The surface this antibody Fv covers on its target, a phage associated protein from Neisseria, is a patchwork of strands, loops and short stretches of helix. Acidic side chains and arginines are scattered among hydrophobic residues and exposed backbone.

Target: METEYVYHDAVLLKAALAGRVFSLNVWLYPVYYPGGKEVRFEFEGCTDVSVFEHWLRQYAAVCVEDGDDECGLRVEGLAITGREGGLFTARFACDYLPVLRFNFSVLRETV

Starting Fv: VH: QVQLVQSGAEVKKPGASVKVSCKAFGYTFTSFRLHWVRQAPGQGLEWVGWISTYRGKTNYAQKFQGRVTMTRDTSISTAYMELSRLRSDDTAVYYCARIEPGVYALAIWGQGTMVTVSS VL: DIQMTQSPSSVSASVGDRVTIACRASESVNENLNWYQQRPGKAPQLLIYAASDLHSGVPSRFSGSGSGTDFTLTINSLQPEDFATYYCQQDFSYPYTFGGGTKLEIK

Here is the predicted structure of the unmutated complex.
Amino acid sequence: METEYVYHDAVLLKAALAGRVFSLNVWLYPVYYPGGKEVRFEFEGCTDVSVFEHWLRQYAAVCVEDGDDECGLRVEGLAITGREGGLFTARFACDYLPVLRFNFSVLRETV
Amino acid sequence: QVQLVQSGAEVKKPGASVKVSCKAFGYTFTSFRLHWVRQAPGQGLEWVGWISTYRGKTNYAQKFQGRVTMTRDTSISTAYMELSRLRSDDTAVYYCARIEPGVYALAIWGQGTMVTVSS
Amino acid sequence: DIQMTQSPSSVSASVGDRVTIACRASESVNENLNWYQQRPGKAPQLLIYAASDLHSGVPSRFSGSGSGTDFTLTINSLQPEDFATYYCQQDFSYPYTFGGGTKLEIK
């Protein structure tokens, strides 16, 4: 299942892990969301945070190499599916980086 | 319908270069990277790298670093892979491929381009 | 680089048989493991992604399992159209790598 947003040409503004909360700040493309729209996703209750370490290291390396304040990677998509035990699986794809797949229990969105 | 259409077969001598094209149809070309994967006759699949169609930045498997160059022309929705200093073991079918939304694995493949390197 | 090792390299089986193909990663790839089917002269076709999720249109006789380093593809009740070569592939880290393939032949 896709999330409810249209991710065509969206931009990943920031990705971070704080404890067991993984966060993504995404800028949704103005053609689909007039004036643009920033959504912050917070994935809480991540069951295996070690999956983020490799990905975040690559993410940080991409941003450092660009030397850009704005580490804007084109989003290819975000999909969330339910699984047993009150868990969900997220799959996130953006430019430059391998697909990120992880399990979590709660998603919070801030517009 | 999303489709990737590749250039025709090539026959080259050792030491030459080859440039394969991959034209995208049915989607916004700059919204997805394009990956290149090759397969030698009777052998398995080998990832060559990707190009960011939006920014033009590339990531190559180390084995091909220094011999492969990936480019794109956004005005005609086409990506290219050039392999130089060809050897007989570069004989392979070269595929371009893209992820599929919702799945995010390489599910959309071009038809492949056979490159034969022989003396 | 993460090496992907498939076994067996070939299998001879009959229609109706159950076949299991193994794939082992040299280091953990979490559940970032895909399975492809390839017929001669054709591009690979995605069967399973994220270790166990069936791609759209793939028959339910195909299943995948595993996490970390050890993965299996199972085909229950083989059909004539299942005789092909199968590849696992990790998309956890670059370079993406494929297993060596398993050729499934009719007995």
């Amino acid at each position: 299942m896709e999330t409810e947003y249209v991710y065509h040409d969206a931009v990943l503004l920031k990705a971070a892990l704080a404890g067991r909360v993984f966060s993504l700040n995404v800028w949704l493309y103005p053609v689909y969301y007039p004036g643009g729209k920033e959504v912050r996703f917070e994935f809480e209750g991540c069951t295996d945070v070690s999956v983020f370490e490799h990905w975040l290291r690559q993410y940080a390396a991409v941003c450092v190499e660009d030397g850009d304040d704005e580490c804007g990677l084109r989003v290819e998509g975000l999909a969330i599916t339910g699984r047993e035990g009150g868990l969900f699986t997220a799959r996130f794809a953006c430019d430059y980086l391998p697909v990120l797949r992880f399990n979590f229990s709660v998603l919070r969105e801030t517009v | 319908q999303v489709q990737l259409v590749q250039s025709g077969a090539e026959v080259k001598k050792p030491g030459a270069s080859v440039k394969v094209s991959c034209k995208a149809f049915g989607y916004t070309f700059t919204s997805f990277r394009l990956h290149w994967v090759r397969q030698a006759p009777g052998q398995g699949l080998e990832w060559v790298g990707w190009i960011s169609t939006y920014r033009g930045k590339t990531n190559y498997a180390q084995k091909f670093q220094g011999r492969v160059t990936m480019t794109r022309d956004t005005s005609i929705s086409t990506a290219y892979m050039e392999l130089s200093r060809l050897r007989s073991d570069d004989t392979a079918v070269y595929y371009c491929a893209r992820i599929e939304p919702g799945v995010y694995a390489l599910a959309i493949w071009g038809q492949g381009t056979m490159v034969t390197v022989s003396s | 680089d993460i090496q992907m090792t498939q076994s067996p390299s070939s299998v001879s089986a009959s229609v109706g048989d159950r076949v299991t193909i193994a794939c082992r990663a040299s280091e953990s790839v979490n559940e970032n493991l895909n399975w492809y089917q390839q017929r001669p002269g054709k591009a690979p076709q995605l069967l399973i992604y994220a270790a166990s999720d069936l791609h759209s249109g793939v028959p339910s006789r195909f299943s995948g399992s595993g996490s970390g380093t050890d993965f299996t593809l199972t085909i229950n009740s083989l059909q004539p159209e299942d005789f092909a070569t199968y590849y696992c592939q990790q998309d956890f880290s670059y370079p993406y790598t494929f297993g060596g393939g398993t050729k499934l032949e009719i007995k």

All structures and outcomes here come from computation, and none has been measured. Binder residues carry HC (heavy chain) or LC (light chain), while unprefixed residues belong to the target. Numbering runs sequentially along each chain. Every mutant is compared with the parent sequence, the best design up to that point.

## LC A50→Y

LC A50, in CDR-L2, rests against R101. What happens with a tyrosine there?

Prediction: Binding is sharply reduced, and the Fv cannot be placed reliably on the target. The ring probably needs more room than this spot offers.

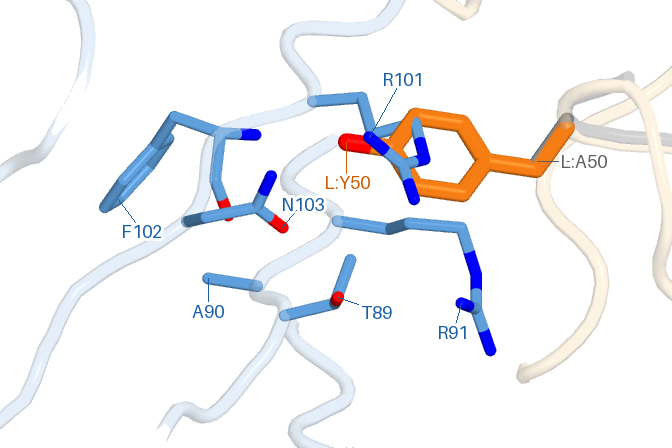
LC A50→Y overlaid on the parent's pose near R91 and R101, with the old side chain gray, the new one orange and target residues blue. In every panel, a dashed line is a polar contact in that particular model; the text counts only contacts that most of the models share.

## HC S31→L

In CDR-H1, HC S31 hydrogen bonds to D9. How does leucine compare?

Prediction: The edit is neutral. Leucine gives up the bond and leans on H8, apparently an even trade.

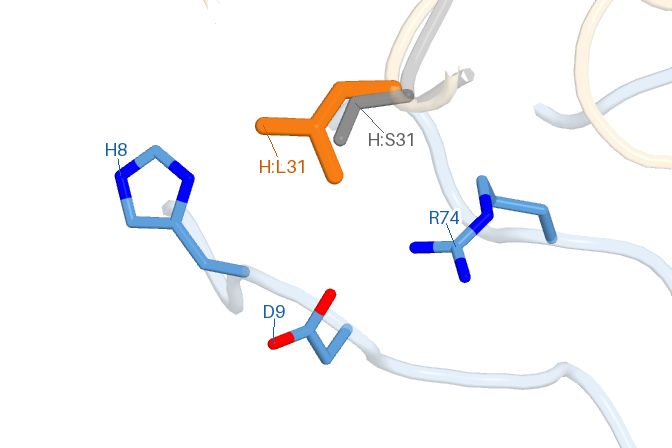
HC S31→L beside H8, D9 and R74.

## LC N30→Y

LC N30, in CDR-L1, touches V51. What does the larger tyrosine do?

Prediction: Binding is improved, and this mutant becomes the parent sequence. Tyrosine keeps the V51 contact and adds a hydrogen bond to S50, suggesting that its reach and hydroxyl suit this helix.

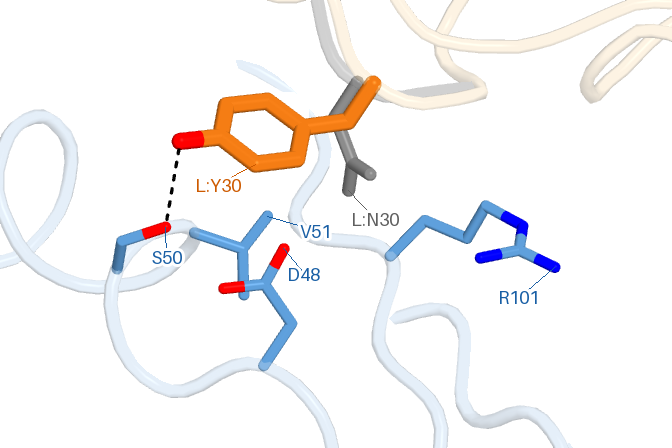
LC N30→Y with D48, S50 and V51.

## HC S31→T + HC Y54→R

HC S31 bonds to D9, while HC Y54 in CDR-H2 lies against R74 and hydrogen bonds to it. What if they become threonine and arginine?

Prediction: The pair is expected to reduce affinity. Threonine touches H8, and arginine forms a salt bridge with D9 but remains next to R74. Repulsion between the arginines is a plausible cause, though the edits are not tested separately.

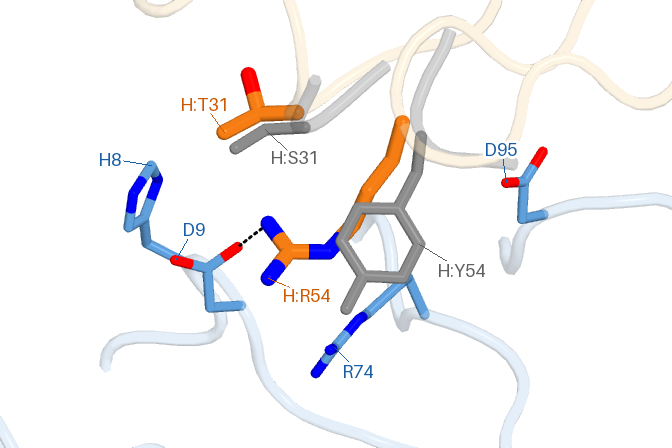
HC S31→T + HC Y54→R among H8, D9 and R74.

## LC F92→L

LC F92, in CDR-L3, sits against H54. How does leucine fare in its place?

Prediction: This edit is strongly deleterious. Leucine still touches H54, and LC A50 gains contact with R101, so the contacts do not explain the drop. A flat ring may simply fit histidine better.

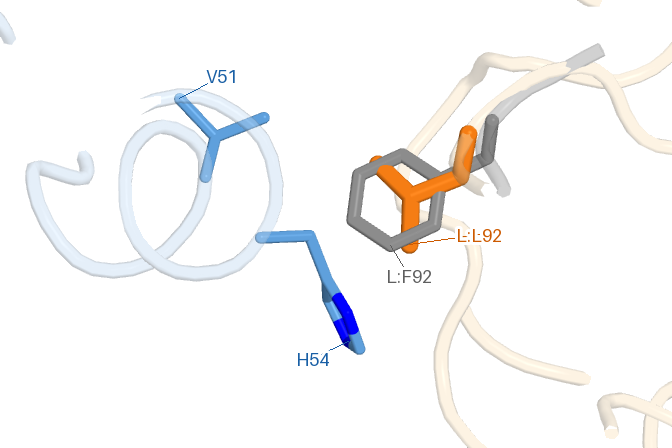
LC F92→L next to V51 and H54.

## HC S52→F

HC S52, in CDR-H2, hydrogen bonds to D95 and nestles against Y96. What follows from a swap to phenylalanine?

Prediction: Binding is greatly reduced, with no dependable model of the complex. Phenylalanine cannot make the bond and likely crowds this target loop.

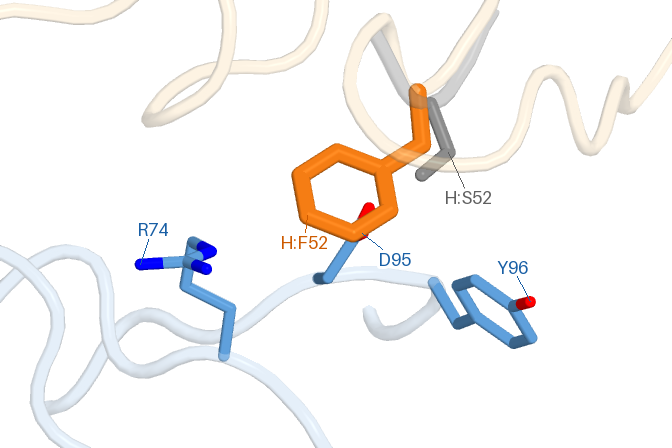
HC S52→F superimposed on the parent's pose, with R74, D95 and Y96.

## HC S52→D + HC Y104→F

HC S52 meets D95 and Y96. HC Y104, in CDR-H3, lies across G77, R91, A93 and V99 and bonds to the L78 backbone. What do aspartate and phenylalanine do together?

Prediction: They are expected to reduce affinity substantially. Aspartate pairs with R74 but sits near the negative D95, while phenylalanine keeps the ring contacts, adds L78 and A79, and loses the backbone bond. Repulsion, the missing hydroxyl or both could be responsible.

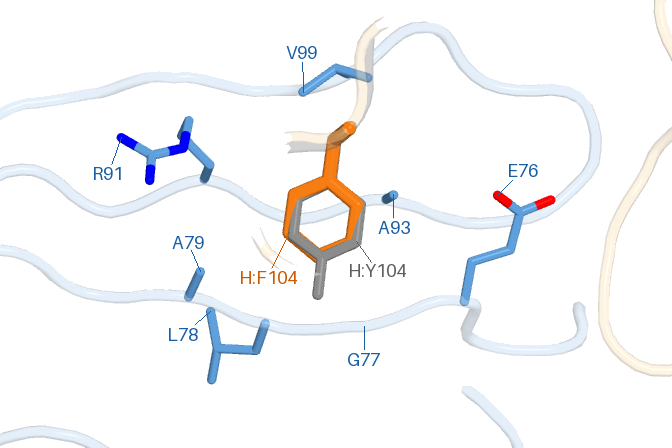
HC Y104→F amid G77, L78, R91, A93 and V99.

## HC Y54→F

HC Y54 both touches R74 and hydrogen bonds to it. Does removing its hydroxyl matter?

Prediction: Binding is essentially unchanged. The ring stays against R74 without the bond, and HC Y104 picks up A79. The hydroxyl appears dispensable.

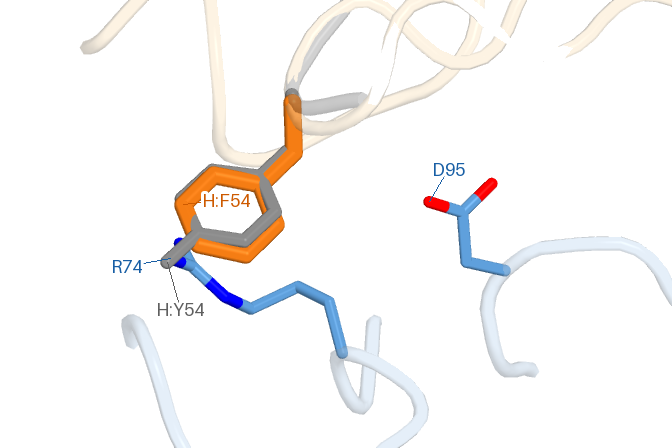
HC Y54→F alongside R74 and D95.

## LC Y94→V

LC Y94, in CDR-L3, covers Y96, L97 and P98 and bonds to the backbone of the first two. What is the effect of valine?

Prediction: Binding is reduced. Valine only grazes Q58 and P98. It is probably too short to span the loop, and it has no hydroxyl to offer the backbone.

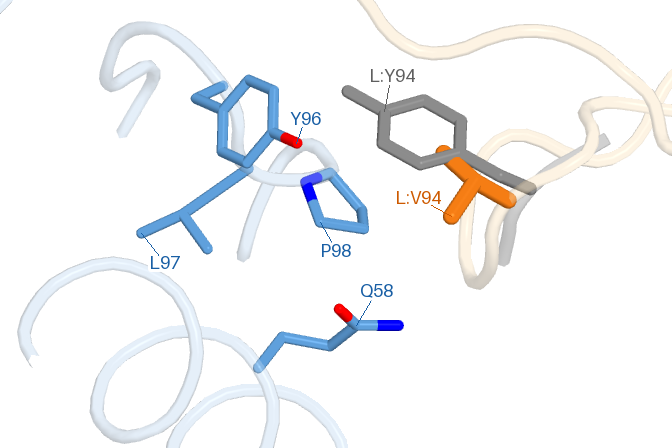
LC Y94→V with Q58, Y96, L97 and P98.

## HC A105→S + LC E31→T

HC A105, in CDR-H3, has no consistent target partner, and LC E31, in CDR-L1, forms a salt bridge with R101. How do serine and threonine compare?

Prediction: The pair is expected to enhance affinity, and both edits enter the parent sequence. Threonine hardly reaches R101, but the serine and the HC V103 backbone now hydrogen bond to it, while LC N32 and LC A50 close around it. This arrangement may outweigh the lost salt bridge, although neither edit can be credited alone.

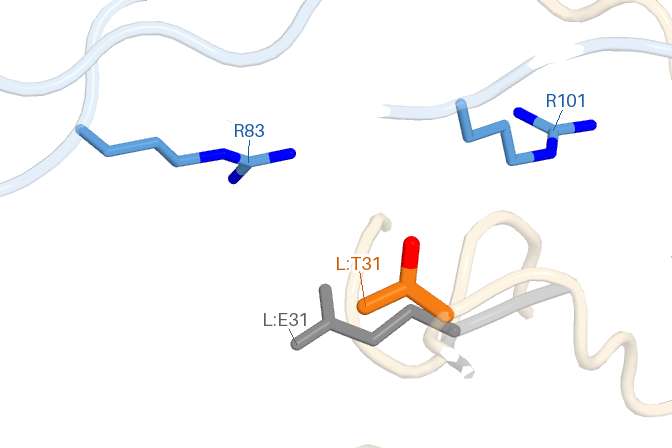
LC E31→T near R83 and R101.

## HC V103→W

HC V103, in CDR-H3, bonds to R101 through its backbone. What if its side chain becomes tryptophan?

Prediction: The change is severely deleterious, leaving the binding mode uncertain. The bulky indole may keep the loop from settling against the target.

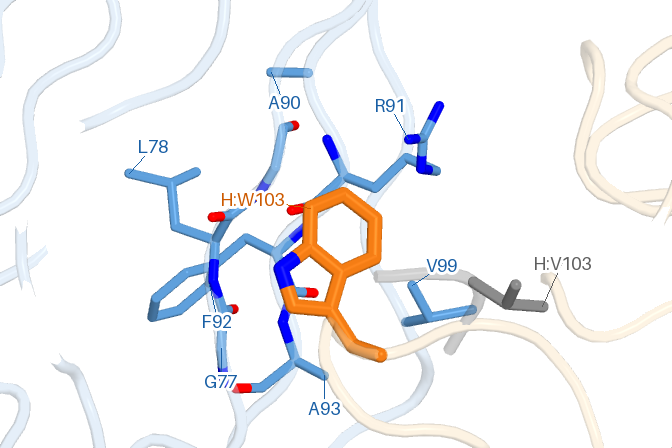
HC V103→W placed on the parent's pose, near L78, A79, R91 and V99.

## HC P101→D

HC P101, also in CDR-H3, makes no lasting contact with the target. Does aspartate change anything?

Prediction: The edit is beneficial and joins the parent sequence. Aspartate merely brushes H8 and E76. Elsewhere, HC R55 gains a salt bridge to D68 and HC Y104 reaches A79, while LC D53 loses its bridge to R91. The direct contacts explain little, so replacing proline may act through loop shape.

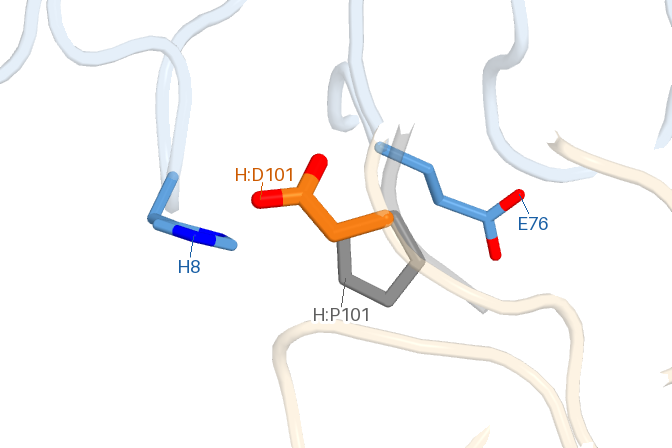
HC P101→D with H8 and E76.

## HC W50→V + HC D101→Q

HC W50, in CDR-H2, presses on Y96, and HC D101 skims H8 and E76. What comes of valine and glutamine here?

Prediction: Binding is reduced. Neither new residue holds a contact, and the salt bridges from HC R33 to D95 and HC R55 to D68 disappear. Losing the tryptophan may loosen the region around Y96, but the glutamine could contribute too.

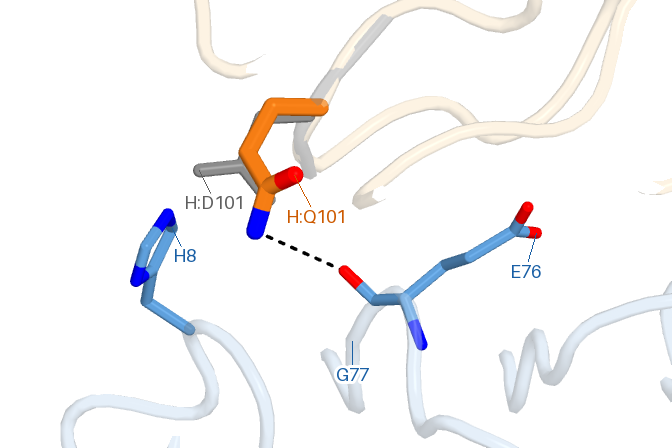
HC D101→Q near H8, E76 and G77.

## HC K57→Y + HC Y104→N

HC K57, in CDR-H2, pairs with E65 and touches Y96, while HC Y104 covers the strand patch around L78 and A93. How do tyrosine and asparagine perform in their respective places?

Prediction: Together they are highly deleterious, and no convincing complex emerges. Removing a complementary charge and a well-surrounded ring could each be costly.

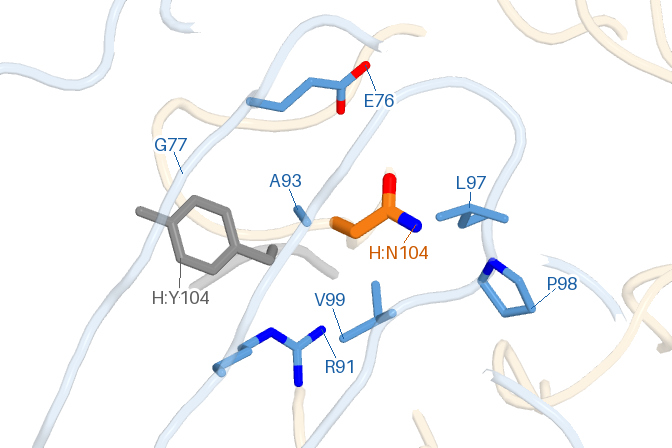
HC Y104→N among G77, R91, A93 and V99.

## HC R55→K

HC R55, in CDR-H2, bridges to D66 and D68, bonds to the G72 backbone and touches Y96. What happens with lysine?

Prediction: Binding is about unchanged. Only the Y96 contact survives, so the polar contacts may be worth little, or a nearby positive charge may suffice.

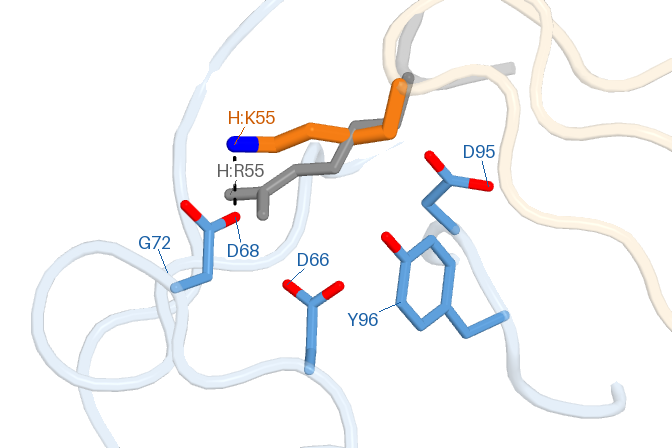
HC R55→K with D66, D68, G72 and Y96.

## HC T30→E

HC T30, in CDR-H1, has only a glancing contact with R74. Does glutamate make a difference?

Prediction: The swap is neutral. Glutamate scarcely meets R74 either, probably lying too far out to pair with it. HC R55 loses its bridge to D68 at no apparent cost.

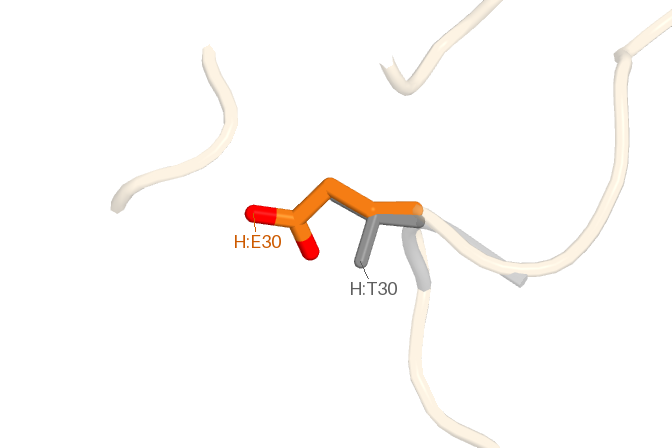
HC T30→E, with no target residue close enough to draw.

## HC S105→G + LC D53→R

HC S105 hydrogen bonds to R101, and LC D53, in CDR-L2, pairs with R83. What do glycine and arginine bring?

Prediction: This combination is expected to reduce affinity steeply, and the Fv finds no trustworthy position. Glycine removes a hydroxyl, and arginine brings positive charge toward R83 and R91. Either could account for the loss.

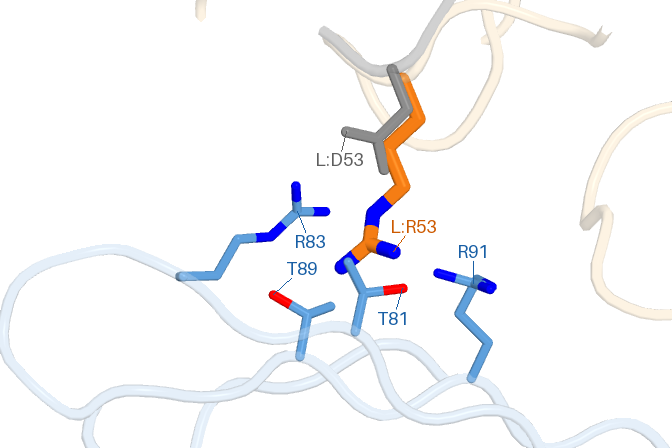
LC D53→R overlaid on the parent's pose beside R83 and R91.

## What this target wants

The best design carries LC N30→Y + LC E31→T + HC P101→D + HC A105→S, and its predicted binding is greatly improved over the start.

Final Fv: VH: QVQLVQSGAEVKKPGASVKVSCKAFGYTFTSFRLHWVRQAPGQGLEWVGWISTYRGKTNYAQKFQGRVTMTRDTSISTAYMELSRLRSDDTAVYYCARIEDGVYSLAIWGQGTMVTVSS VL: DIQMTQSPSSVSASVGDRVTIACRASESVYTNLNWYQQRPGKAPQLLIYAASDLHSGVPSRFSGSGSGTDFTLTINSLQPEDFATYYCQQDFSYPYTFGGGTKLEIK

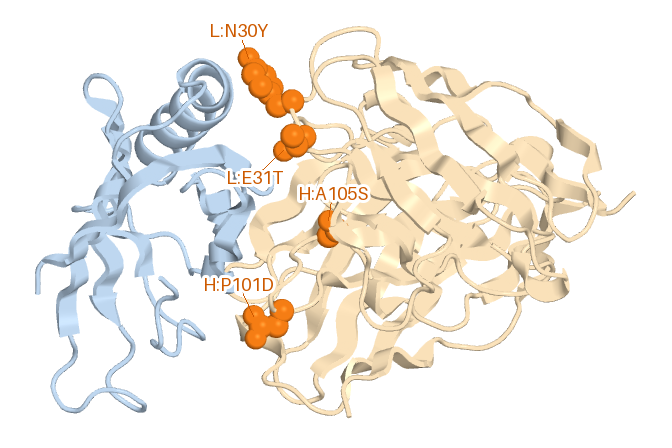
The final complex, with the target pale blue, the binder pale orange and side chains that differ from the start as orange spheres.

The confidently modelled interface centers on the target stretch from D95 to R101. HC R33 pairs with E76 and D95, while HC W50 and HC K57 flank Y96. Here the predictions favor a small, uncharged hydrogen bond donor at HC 52 and tyrosine at LC 94.

They also favor tyrosine at LC 30 and phenylalanine at LC 92 against the helix. Evidence from paired edits supports tyrosine at HC 104 on the strands, and HC S105 with LC T31 near R101. Aspartate is preferred to proline at HC 101, while HC 30, 31, 54 and 55 each tolerate some change.

The predictions argue against large rings at LC 50, HC 52 and HC 103, and against shrinking the aromatics of CDR-L3. More tentatively, they discourage placing like charges beside R74, R83 or D95.